# Designing a minibinder against a fly Roadblock/LAMTOR2 domain protein

The target is a Roadblock/LAMTOR2 domain-containing protein from Brachycera, a group of flies. The sequence used here may represent just one domain of it.

Target sequence: MASSKRTHSYVEEAFRQICEQPGIVDVVILNAAGNPVRTTLEEQRSLEHAGMWTQLMQKSKYAVQNIDPEDDVLFLRVRTKQHETIVTPDEKLTYVVVQNPQDKISVKPQGIALSKGSNESAGGRVI

The binder is a helical miniprotein of 65 residues.

Starting design: QDYFRLLSPRQRELFLAFEKEQRRSMEERGGNEEEAEEEEEDAEMFRHLMRLMILLGPSSEEEEQ

Predicted structure:
């Protein structure tokens, strides 16, 4: 039994705790080629996330480094009407997490609560 | 180690347990190069996951309010 097997179990526990965080909707882990290697979603949905967030990350790095070549993107945080998506690149893996907002800063007051795409409950933004 | 202060008590326990295991494993392997690389890969992934936990939200007590 290799000694590194125990360090792997801590990595698995950390991943489990991420999936247990409040408001987690989707988790997709991508390899360096941009392909899903671990996901809470069905294959088609995972591929949609992979394609879109990989492209956005590439463009974001380009924009940042065009302004300052010594800089880089540490992560993206994209807040939408429904969710917040966090994309964290790593040397070998990229993590994509969709989460209900946890900071209570969310929707503009104008009319958004009446859209059919919003949550119907009080507050209107928790999914 | 500023991110440690942002972790919940449960997350801090996990972080400290991993550091203890990392230290124990280093002492046992005695310089094995393959094991050192595997453990460094786990440590990098673990640290990234801990940082991701911070980005996903505050402590659990604040999340329930």
């Amino acid at each position: 039994m290799a000694s590194s097997k125990r360090t792997h179990s801590y990595v698995e526990e950390a991943f489990r705790q991420i999936c247990e965080q409040p408001g987690i909707v989707d988790v997709v882990i991508l390899n360096a080629a941009g392909n899903p290697v671990r996901t809470t979603l069905e294959e088609q949905r995972s591929l949609e996330h992979a394609g879109m967030w990989t492209q956005l990350m590439q463009k974001s790095k380009y924009a940042v480094q065009n302004i300052d070549p010594e800089d880089d993107v540490l992560f993206l945080r994209v807040r939408t009407k429904q969710h917040e998506t966090i994309v964290t690149p790593d040397e070998k893996l990229t993590y994509v997490v969709v989460q209900n907002p946890q900071d209570k800063i969310s929707v503009k007051p104008q009319g958004i609560a009446l859209s059919k795409g919003s949550n119907e409950s009080a507050g209107g933004r928790v999914i | 180690q500023d991110y440690f202060r942002l972790l919940s008590p449960r997350q801090r326990e996990l972080f400290l347990a991993f550091e203890k295991e990392q230290r124990r494993s280093m002492e046992e392997r005695g310089g094995n190069e393959e094991e050192a690389e595997e453990e460094e890969e786990d440590a990098e992934m673990f640290r990234h996951l801990m940082r991701l936990m911070i980005l996903l939200g505050p402590s659990s007590e604040e999340e329930e309010q």

The site combines the target's N-terminal helix, from Ser3 to Ile18, with neighboring strands that carry Thr88, Tyr95 and Val97. A loop bearing Asp90, Glu91 and Lys92 forms a charged edge. The binder's second helix lies along the target helix, while its third contacts both that helix and the strands.

All structures and outcomes here come from computational prediction, and real binding may differ. Each trial mutates the binder and is compared with the working design, the best one up to that point.

## The target helix and the binder's periphery

Trial 1 applies Leu14Phe + Arg29Pro to the starting design. Leu14 rests on target Tyr10, Glu13 and Ala14, while Arg29 has no stable partner. Predicted affinity is about the same, and the mutations are not kept. Phe14 preserves the leucine's contacts and also reaches target Gln17, but binder Arg10 loses its hold on that residue and on target Glu20. The gain and losses may cancel.

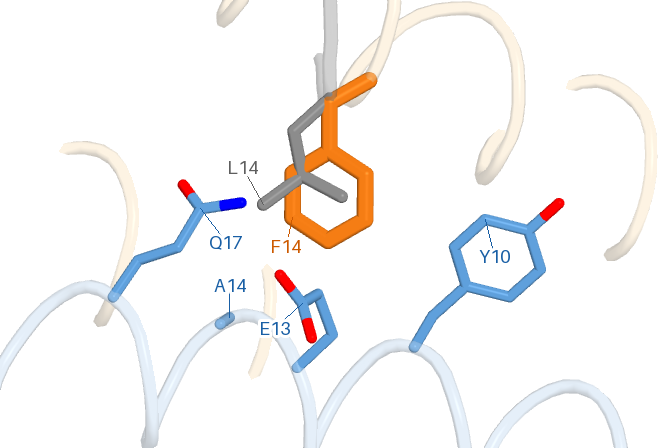
Leu14Phe beside target Tyr10, Glu13, Ala14 and Gln17, with the old side chain in gray, the new one in orange and target residues in blue. These views use one predicted model apiece and draw its polar contacts as dashes; the text counts only contacts that most of the models share.

Trial 2, Tyr3Arg + Leu6Phe + Glu27Arg + Gly30Lys, changes residues that make no consistent contact with the target. The variant is expected to be a weaker binder and is set aside. The new side chains find no partners either, and binder Asp42 loses hydrogen bonds to target Thr7 and the His8 backbone. The effect seems indirect, perhaps a shift in how the helices sit.

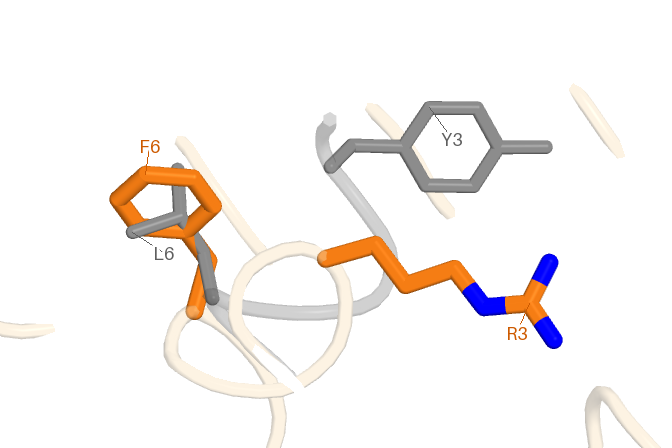
Tyr3Arg + Leu6Phe, with the old binder overlaid on the new pose and no target residue near enough to draw.

Trial 3 is Leu14Ala + Phe18Leu. Both original residues lie against target Tyr10, and Phe18 also touches target Thr7. Predicted affinity is far lower, so the starting design stays. The variant has no reliably modelled binding position. Shrinking both side chains probably leaves too little nonpolar surface against the tyrosine ring.

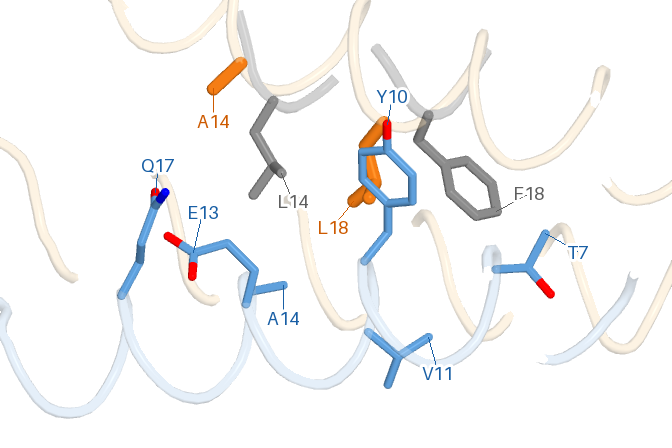
Leu14Ala + Phe18Leu overlaid on the earlier pose, near target Thr7, Tyr10, Glu13 and Ala14.

In trial 4, Glu39Thr + Glu63Phe, the first glutamate only grazes target Ser3, Ser4 and Thr7, and the second sits in the binder's tail without a partner. The predicted effect is strongly negative, and neither mutation is kept. No convincing complex forms in the prediction, a result these sparse contacts do not explain.

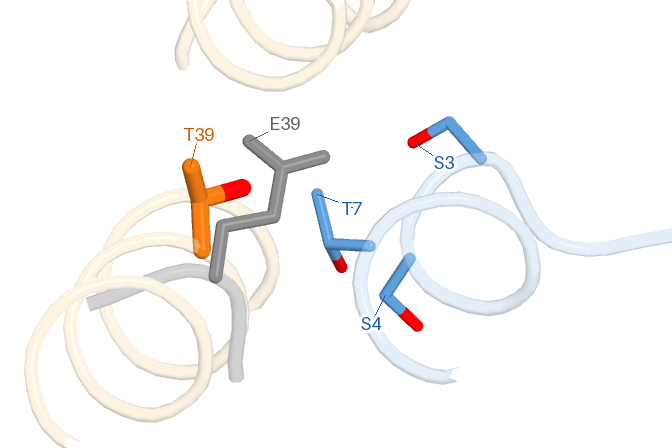
Glu39Thr overlaid on the earlier pose, beside target Ser3, Ser4 and Thr7.

## The nonpolar center and its charged edges

Trial 5 combines Arg12Leu + Ser25Arg + Phe46Leu + Leu49Phe. Arg12 has no steady contact, and Ser25 brushes target Ser3. Phe46 covers target Tyr10, Val11 and Ala14, while Leu49 fits among target Ala14, Ile18 and Tyr95. The set is expected to reduce affinity sharply and is dropped. Its placement on the target is uncertain. Exchanging leucine and phenylalanine preserves nonpolar character, but may leave a gap at 46 and crowding at 49.

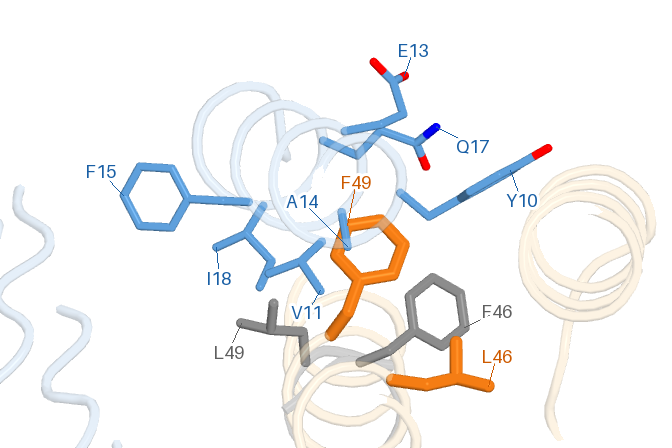
Phe46Leu + Leu49Phe overlaid on the earlier pose, near target Tyr10, Val11, Ala14 and Ile18.

Trial 6 is Arg24Gln + His48Lys. Arg24 lies against the like-charged target Arg6. His48 hydrogen-bonds to target Thr88 and packs against Asp90 and Tyr95. Predicted affinity decreases, leaving the working design unchanged. Gln24 loses contact with the target, and Lys48 forms a salt bridge with target Asp90 but gives up Thr88. Binder Asp42 also loses hydrogen bonds. Better charge pairing apparently does not repay these losses.

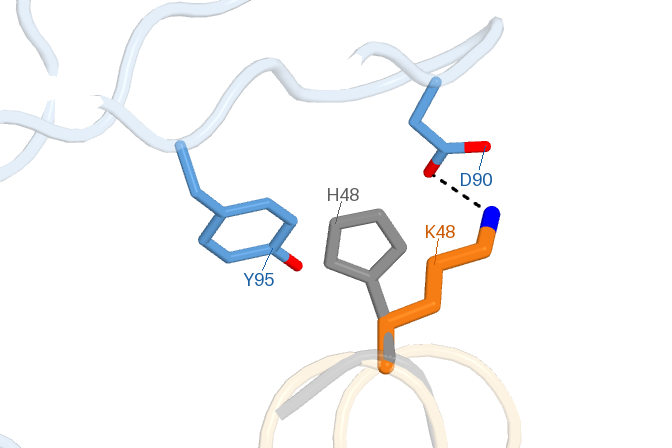
His48Lys near target Asp90 and Tyr95, with the old binder overlaid on the new pose.

Trial 7 tests Arg10Ala + Arg24Gln. Arg10 forms salt bridges with target Glu13 and Glu20 and leans on Gln17, while Arg24 lies against target Arg6. Predicted affinity is lower, and the pair is discarded. Neither replacement keeps a stable contact. The missing salt bridges are a plausible cause, though Arg24Gln, shared with the previous trial, could also contribute.

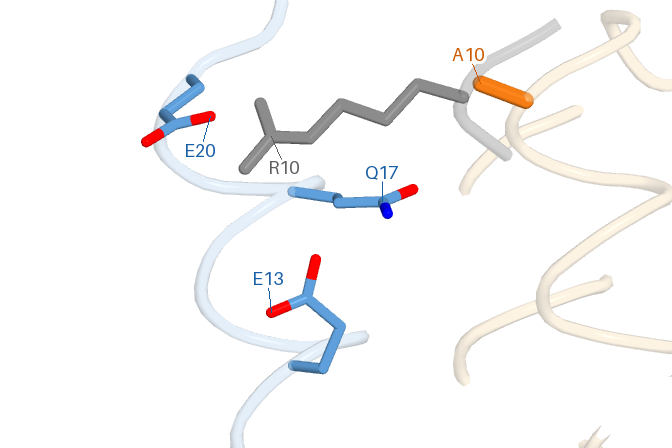
Arg10Ala beside target Glu13, Gln17 and Glu20.

Trial 8 introduces Asp42Asn + Glu44Arg. Asp42 hydrogen-bonds to target Thr7 and His8 and touches Val11, while Glu44 sits close to another acid, target Glu91. The pair is expected to enhance affinity, and this variant becomes the working design. Asn42 keeps the packing and the Thr7 bond, and now bonds to the backbone of target Ser4. Arg44 turns repulsion from target Glu91 into a salt bridge, despite the nearby target Lys92. Both changes make chemical sense, and their contributions cannot be separated.

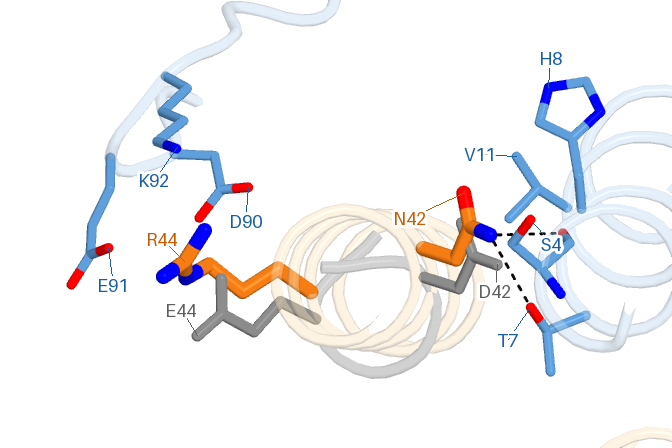
Asp42Asn + Glu44Arg among target Ser4, Thr7, His8, Val11, Glu91 and Lys92.

## Contacts along the helix and strands

Trial 9 is Leu14Phe + Asn42Gln + His48Asn + Met53Leu. Leu14 lies on the target helix around Tyr10, Asn42 bonds to target Ser4 and Thr7, and His48 bonds to target Thr88. Met53 touches target Ala14, Gln17 and Ile18. The predicted effect is negative, so the working design stands. Phe14 again reaches target Gln17, and Leu53 shifts toward target Gln21. Gln42 and Asn48 still pack but lose their hydrogen bonds, suggesting that side-chain length matters at these polar positions.

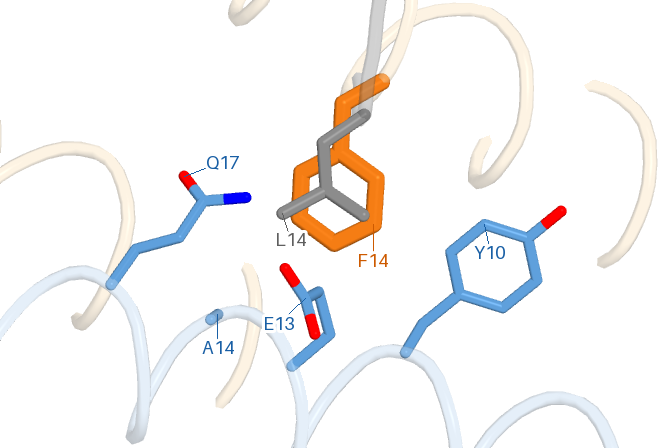
Leu14Phe against target Tyr10, Glu13, Ala14 and Gln17.

Trial 10 brings Gln11Val + Glu21Asp + Leu52Ala + Glu62His. Gln11 skims target Gln17 and Gln21, and Glu62 skims target Lys104 and Ile105. Glu21 pairs with target Arg6 and touches Tyr10, while Leu52 packs against target Ile18, Tyr95 and Val97. The variant is expected to be a much weaker binder and is not retained. Val11 touches target Gln17, Asp21 keeps the salt bridge and bonds to target Tyr10, and His62 has no partner. Ala52 reaches only target Tyr95, making lost nonpolar packing the likeliest cost.

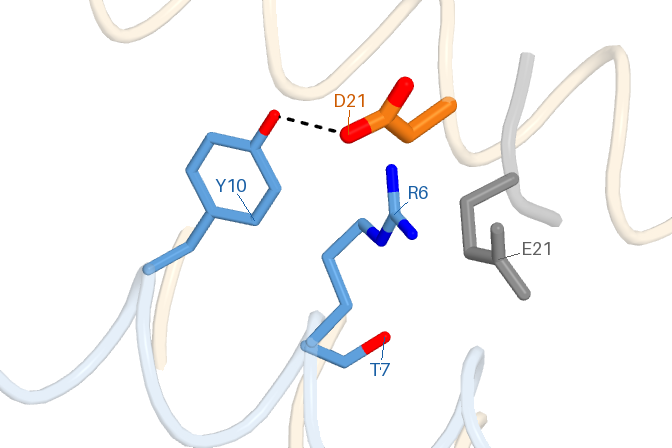
Glu21Asp beside target Arg6, Thr7 and Tyr10.

Trial 11 combines Asn42Gly + His48Asn + Ser59Asp + Glu62Asp. Asn42 bonds to target Ser4 and Thr7, and His48 to target Thr88, while the tail residues make little or no contact. Predicted affinity decreases, and the set is dropped. Gly42 hardly reaches the target, Asn48 bonds to target Asp90 in place of Thr88, and neither aspartate finds a partner. Glycine probably costs both interface contact and helix stability.

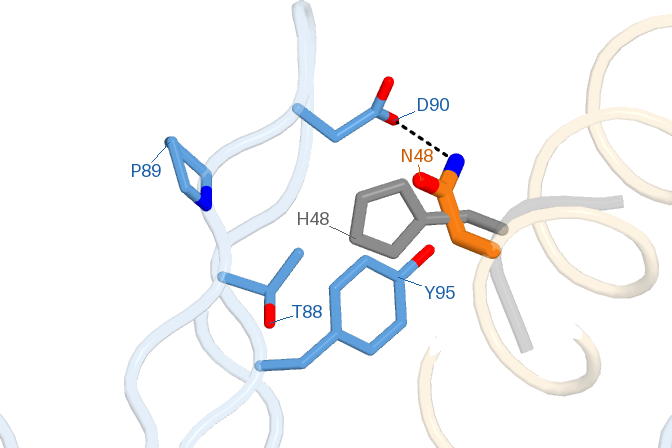
His48Asn near target Thr88, Pro89, Asp90 and Tyr95.

Trial 12 is Arg10Met + Glu35Lys + Asn42Gln + Leu49Pro. Arg10 pairs with target Glu13, Glu35 bonds to target Ser3, and Asn42 bonds to target Ser4 and Thr7. Leu49 sits among target Ala14, Ile18 and Tyr95. Predicted affinity is much lower, and nothing is carried forward. The prediction settles on no dependable binding mode. Proline in the middle of the third helix is the main suspect, since it breaks backbone hydrogen bonding, but the other mutations also alter contacting residues.

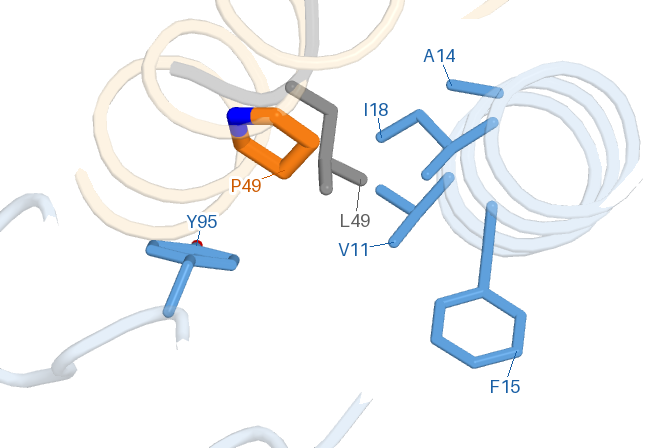
Leu49Pro overlaid on the earlier pose, among target Val11, Ala14, Phe15, Ile18 and Tyr95.

## Both ends of the target helix

Trial 13 applies Gln11Arg + Ser25Ala + Glu39Ile + Met53Leu. Gln11 lightly touches target Gln17 and Gln21, as Ser25 does target Ser3 and Thr7. Glu39 now hydrogen-bonds to target Ser3, Thr7 and the Ser4 backbone, and Met53 lies on target Ala14, Gln17 and Ile18. Predicted affinity increases, making this the new working design.

Arg11 hydrogen-bonds to target Gln17 and Gln21. Ala25 packs against target Ser3, and Ile39 against Ser3 and Ser4. Leu53 meets target Gln17, Ile18 and Gln21, and binder Leu56 and Gly57 also engage Gln21. A closer fit at both ends of the helix may outweigh the glutamate's lost bonds, although no single mutation can be credited.

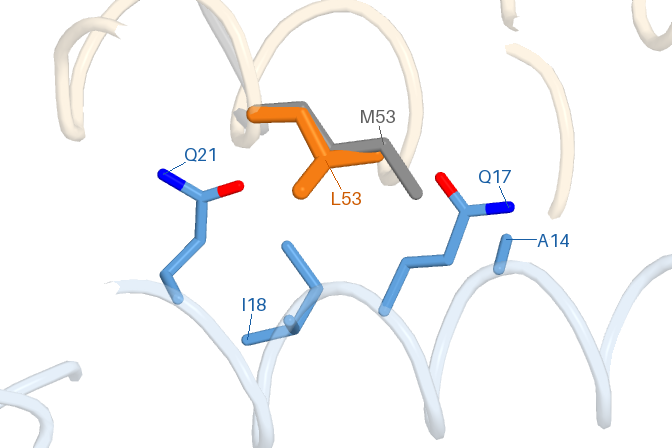
Met53Leu beside target Ala14, Gln17, Ile18 and Gln21.

Trial 14 is Glu35Ser + Ile39Asn + Leu53Gln + Leu56Thr. Glu35 bonds to the backbone of target Ser3 and Ser4, where Ile39 packs. Both leucines touch target Ile18 and Gln21, and Leu56 extends to target Val97 and Gln99. The predicted effect is strongly negative, and the mutations are left behind. Every replacement makes a hydrogen bond: Ser35 and Asn39 at the start of the target helix, Gln53 to target Gln17, and Thr56 to target Gln21. However, Thr56 loses target Ile18 and Gln99, and binder Arg11 loses its bonds. The new polar contacts seem a poor exchange for leucine packing.

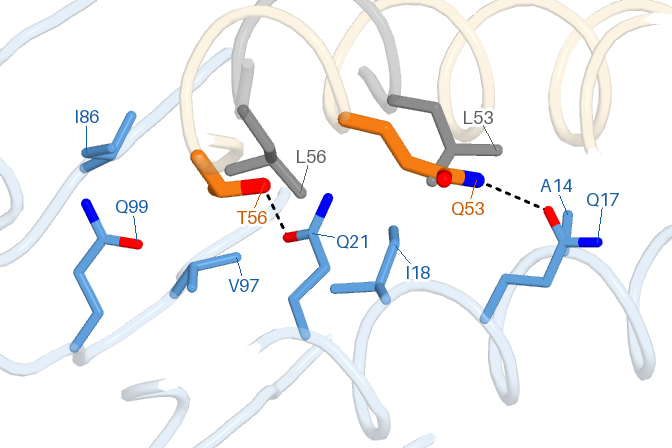
Leu53Gln + Leu56Thr near target Gln17, Ile18, Gln21, Val97 and Gln99.

## The central face and its rim

Trial 15 pairs Glu38Ser + Leu49Tyr. Glu38 hydrogen-bonds to target Ser4, and Leu49 now nestles against target Ala14, Phe15 and Tyr95. The pair is expected to reduce affinity greatly and is not adopted. The complex cannot be modelled with confidence, as with phenylalanine or proline at 49. That pattern suggests a space suited to leucine, though each replacement comes with other mutations.

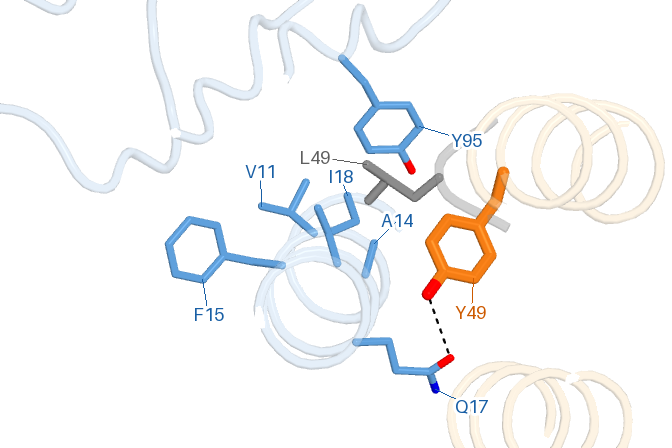
Leu49Tyr overlaid on the earlier pose, near target Ala14, Phe15, Ile18 and Tyr95.

Trial 16 tests Leu14Phe + His48Asn. Leu14 touches target Tyr10 and Glu13, while His48 contacts target Thr88, Asp90 and Tyr95. Predicted affinity is far lower, so the working design remains. Phe14 trades target Tyr10 for Gln17, and Asn48 holds only target Asp90. Since Leu14Phe is tolerated in trial 1, suspicion falls more on losing the histidine, though the phenylalanine sits differently here and may share the cost.

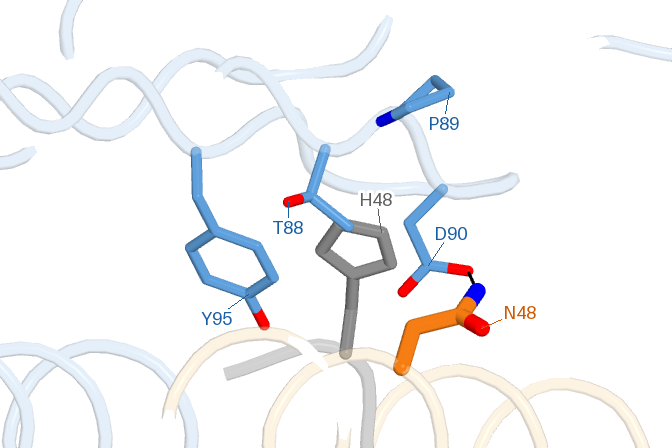
His48Asn beside target Thr88, Pro89, Asp90 and Tyr95.

In trial 17, Ile39Pro + Phe46Tyr, the isoleucine rests on target Ser3 and Ser4, and the phenylalanine on target Tyr10 and Ala14. This variant is expected to be a much weaker binder and is set aside. Pro39 only just reaches target Ser4. Tyr46 keeps the ring's contacts and adds target Val11, but binder Arg11 and Leu14 lose contacts. Proline may distort the third helix, and the added hydroxyl may be awkward on this nonpolar face.

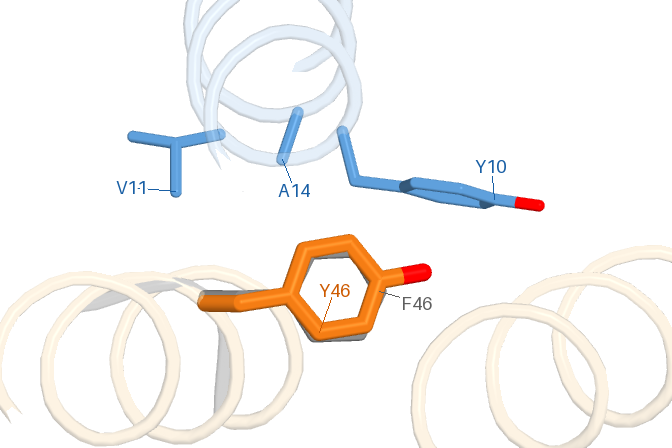
Phe46Tyr against target Tyr10, Val11 and Ala14.

Trial 18 combines Leu14Gln + Glu28Gln + Glu41Asp + Ser59Asn. Leu14 packs against target Tyr10 and Glu13, and Glu28 bonds to target Ser3 and pairs with Arg6. Glu41 grazes target Lys92 and Leu93, and Ser59 grazes target Gln21 and Pro22. Predicted affinity is essentially unchanged, and the working design is retained. Gln14 bonds to target Gln17, and Asp41 forms a salt bridge with target Lys92. Gln28 and Asn59 make little or no contact, and binder Arg11 loses its bonds. These rim interactions appear able to offset one another.

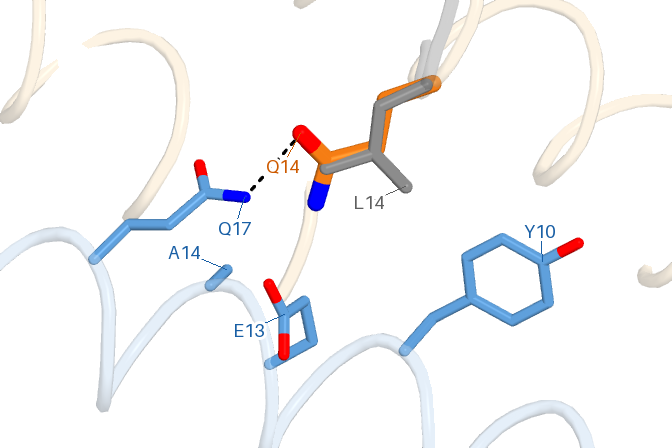
Leu14Gln near target Tyr10, Glu13, Ala14 and Gln17.

Trial 19 is Leu53Arg + Ser59Asn. Leu53 lies on target Gln17, Ile18 and Gln21, and Ser59 is only loosely in touch with the target. Predicted affinity decreases steeply, and the pair is not kept. No trustworthy bound arrangement emerges. Because Ser59Asn is tolerated in trial 18, the likelier cause is a long, charged side chain placed over target Ile18.

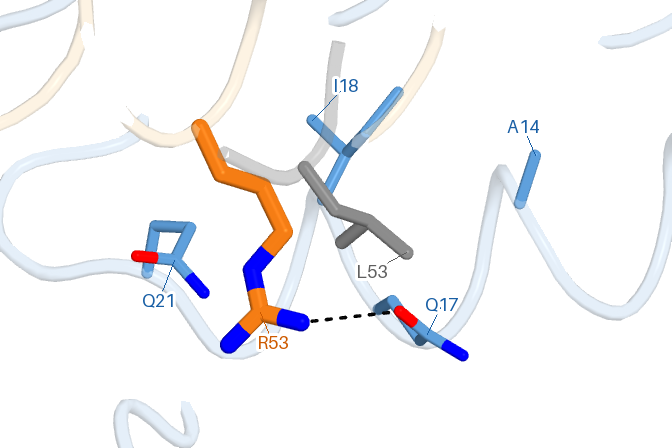
Leu53Arg overlaid on the earlier pose, near target Ala14, Gln17, Ile18 and Gln21.

## What the target wants from a binder

The best design overall comes from trial 13 and carries Gln11Arg + Ser25Ala + Glu39Ile + Asp42Asn + Glu44Arg + Met53Leu. Its interface is modelled with confidence, and its predicted affinity is higher than that of the starting design.

Final design: QDYFRLLSPRRRELFLAFEKEQRRAMEERGGNEEEAEEIEENARMFRHLMRLLILLGPSSEEEEQ

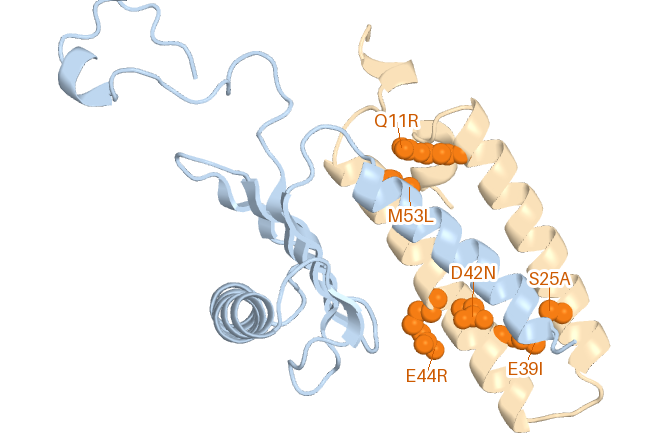
The final complex, with the target in pale blue, the binder in pale orange and side chains that differ from the start as orange spheres.

The predictions favor a continuous nonpolar face on the binder's third helix. Met45 and Phe46 cover the region around target Tyr10, Val11 and Ala14. Leucines at 49, 52, 53 and 56 extend that face across target Phe15, Ile18, Tyr95 and Val97. From the second helix, binder Phe18 adds packing against target Thr7 and Tyr10.

Around this center, the predictions favor polar side chains of the right reach: binder Asn42 for target Ser4 and Thr7, and binder His48 for target Thr88. Every variant that replaces this histidine loses that bond and has lower predicted affinity. Complementary charges suit the edges, with binder Arg44 facing target Glu91, and binder Glu21 and Glu28 facing target Arg6. Binder Ala25 and Ile39 fit the start of the target helix and Arg11 its far end, while position 14 can accept varied side chains.

The predictions argue against prolines in the third helix, aromatic rings at 49, small side chains at 52, and polar or charged ones at 53 and 56. Most of this evidence comes from combined mutations, so individual preferences remain inferences. The broad pattern favors preserving the central packing before adding hydrogen bonds around it.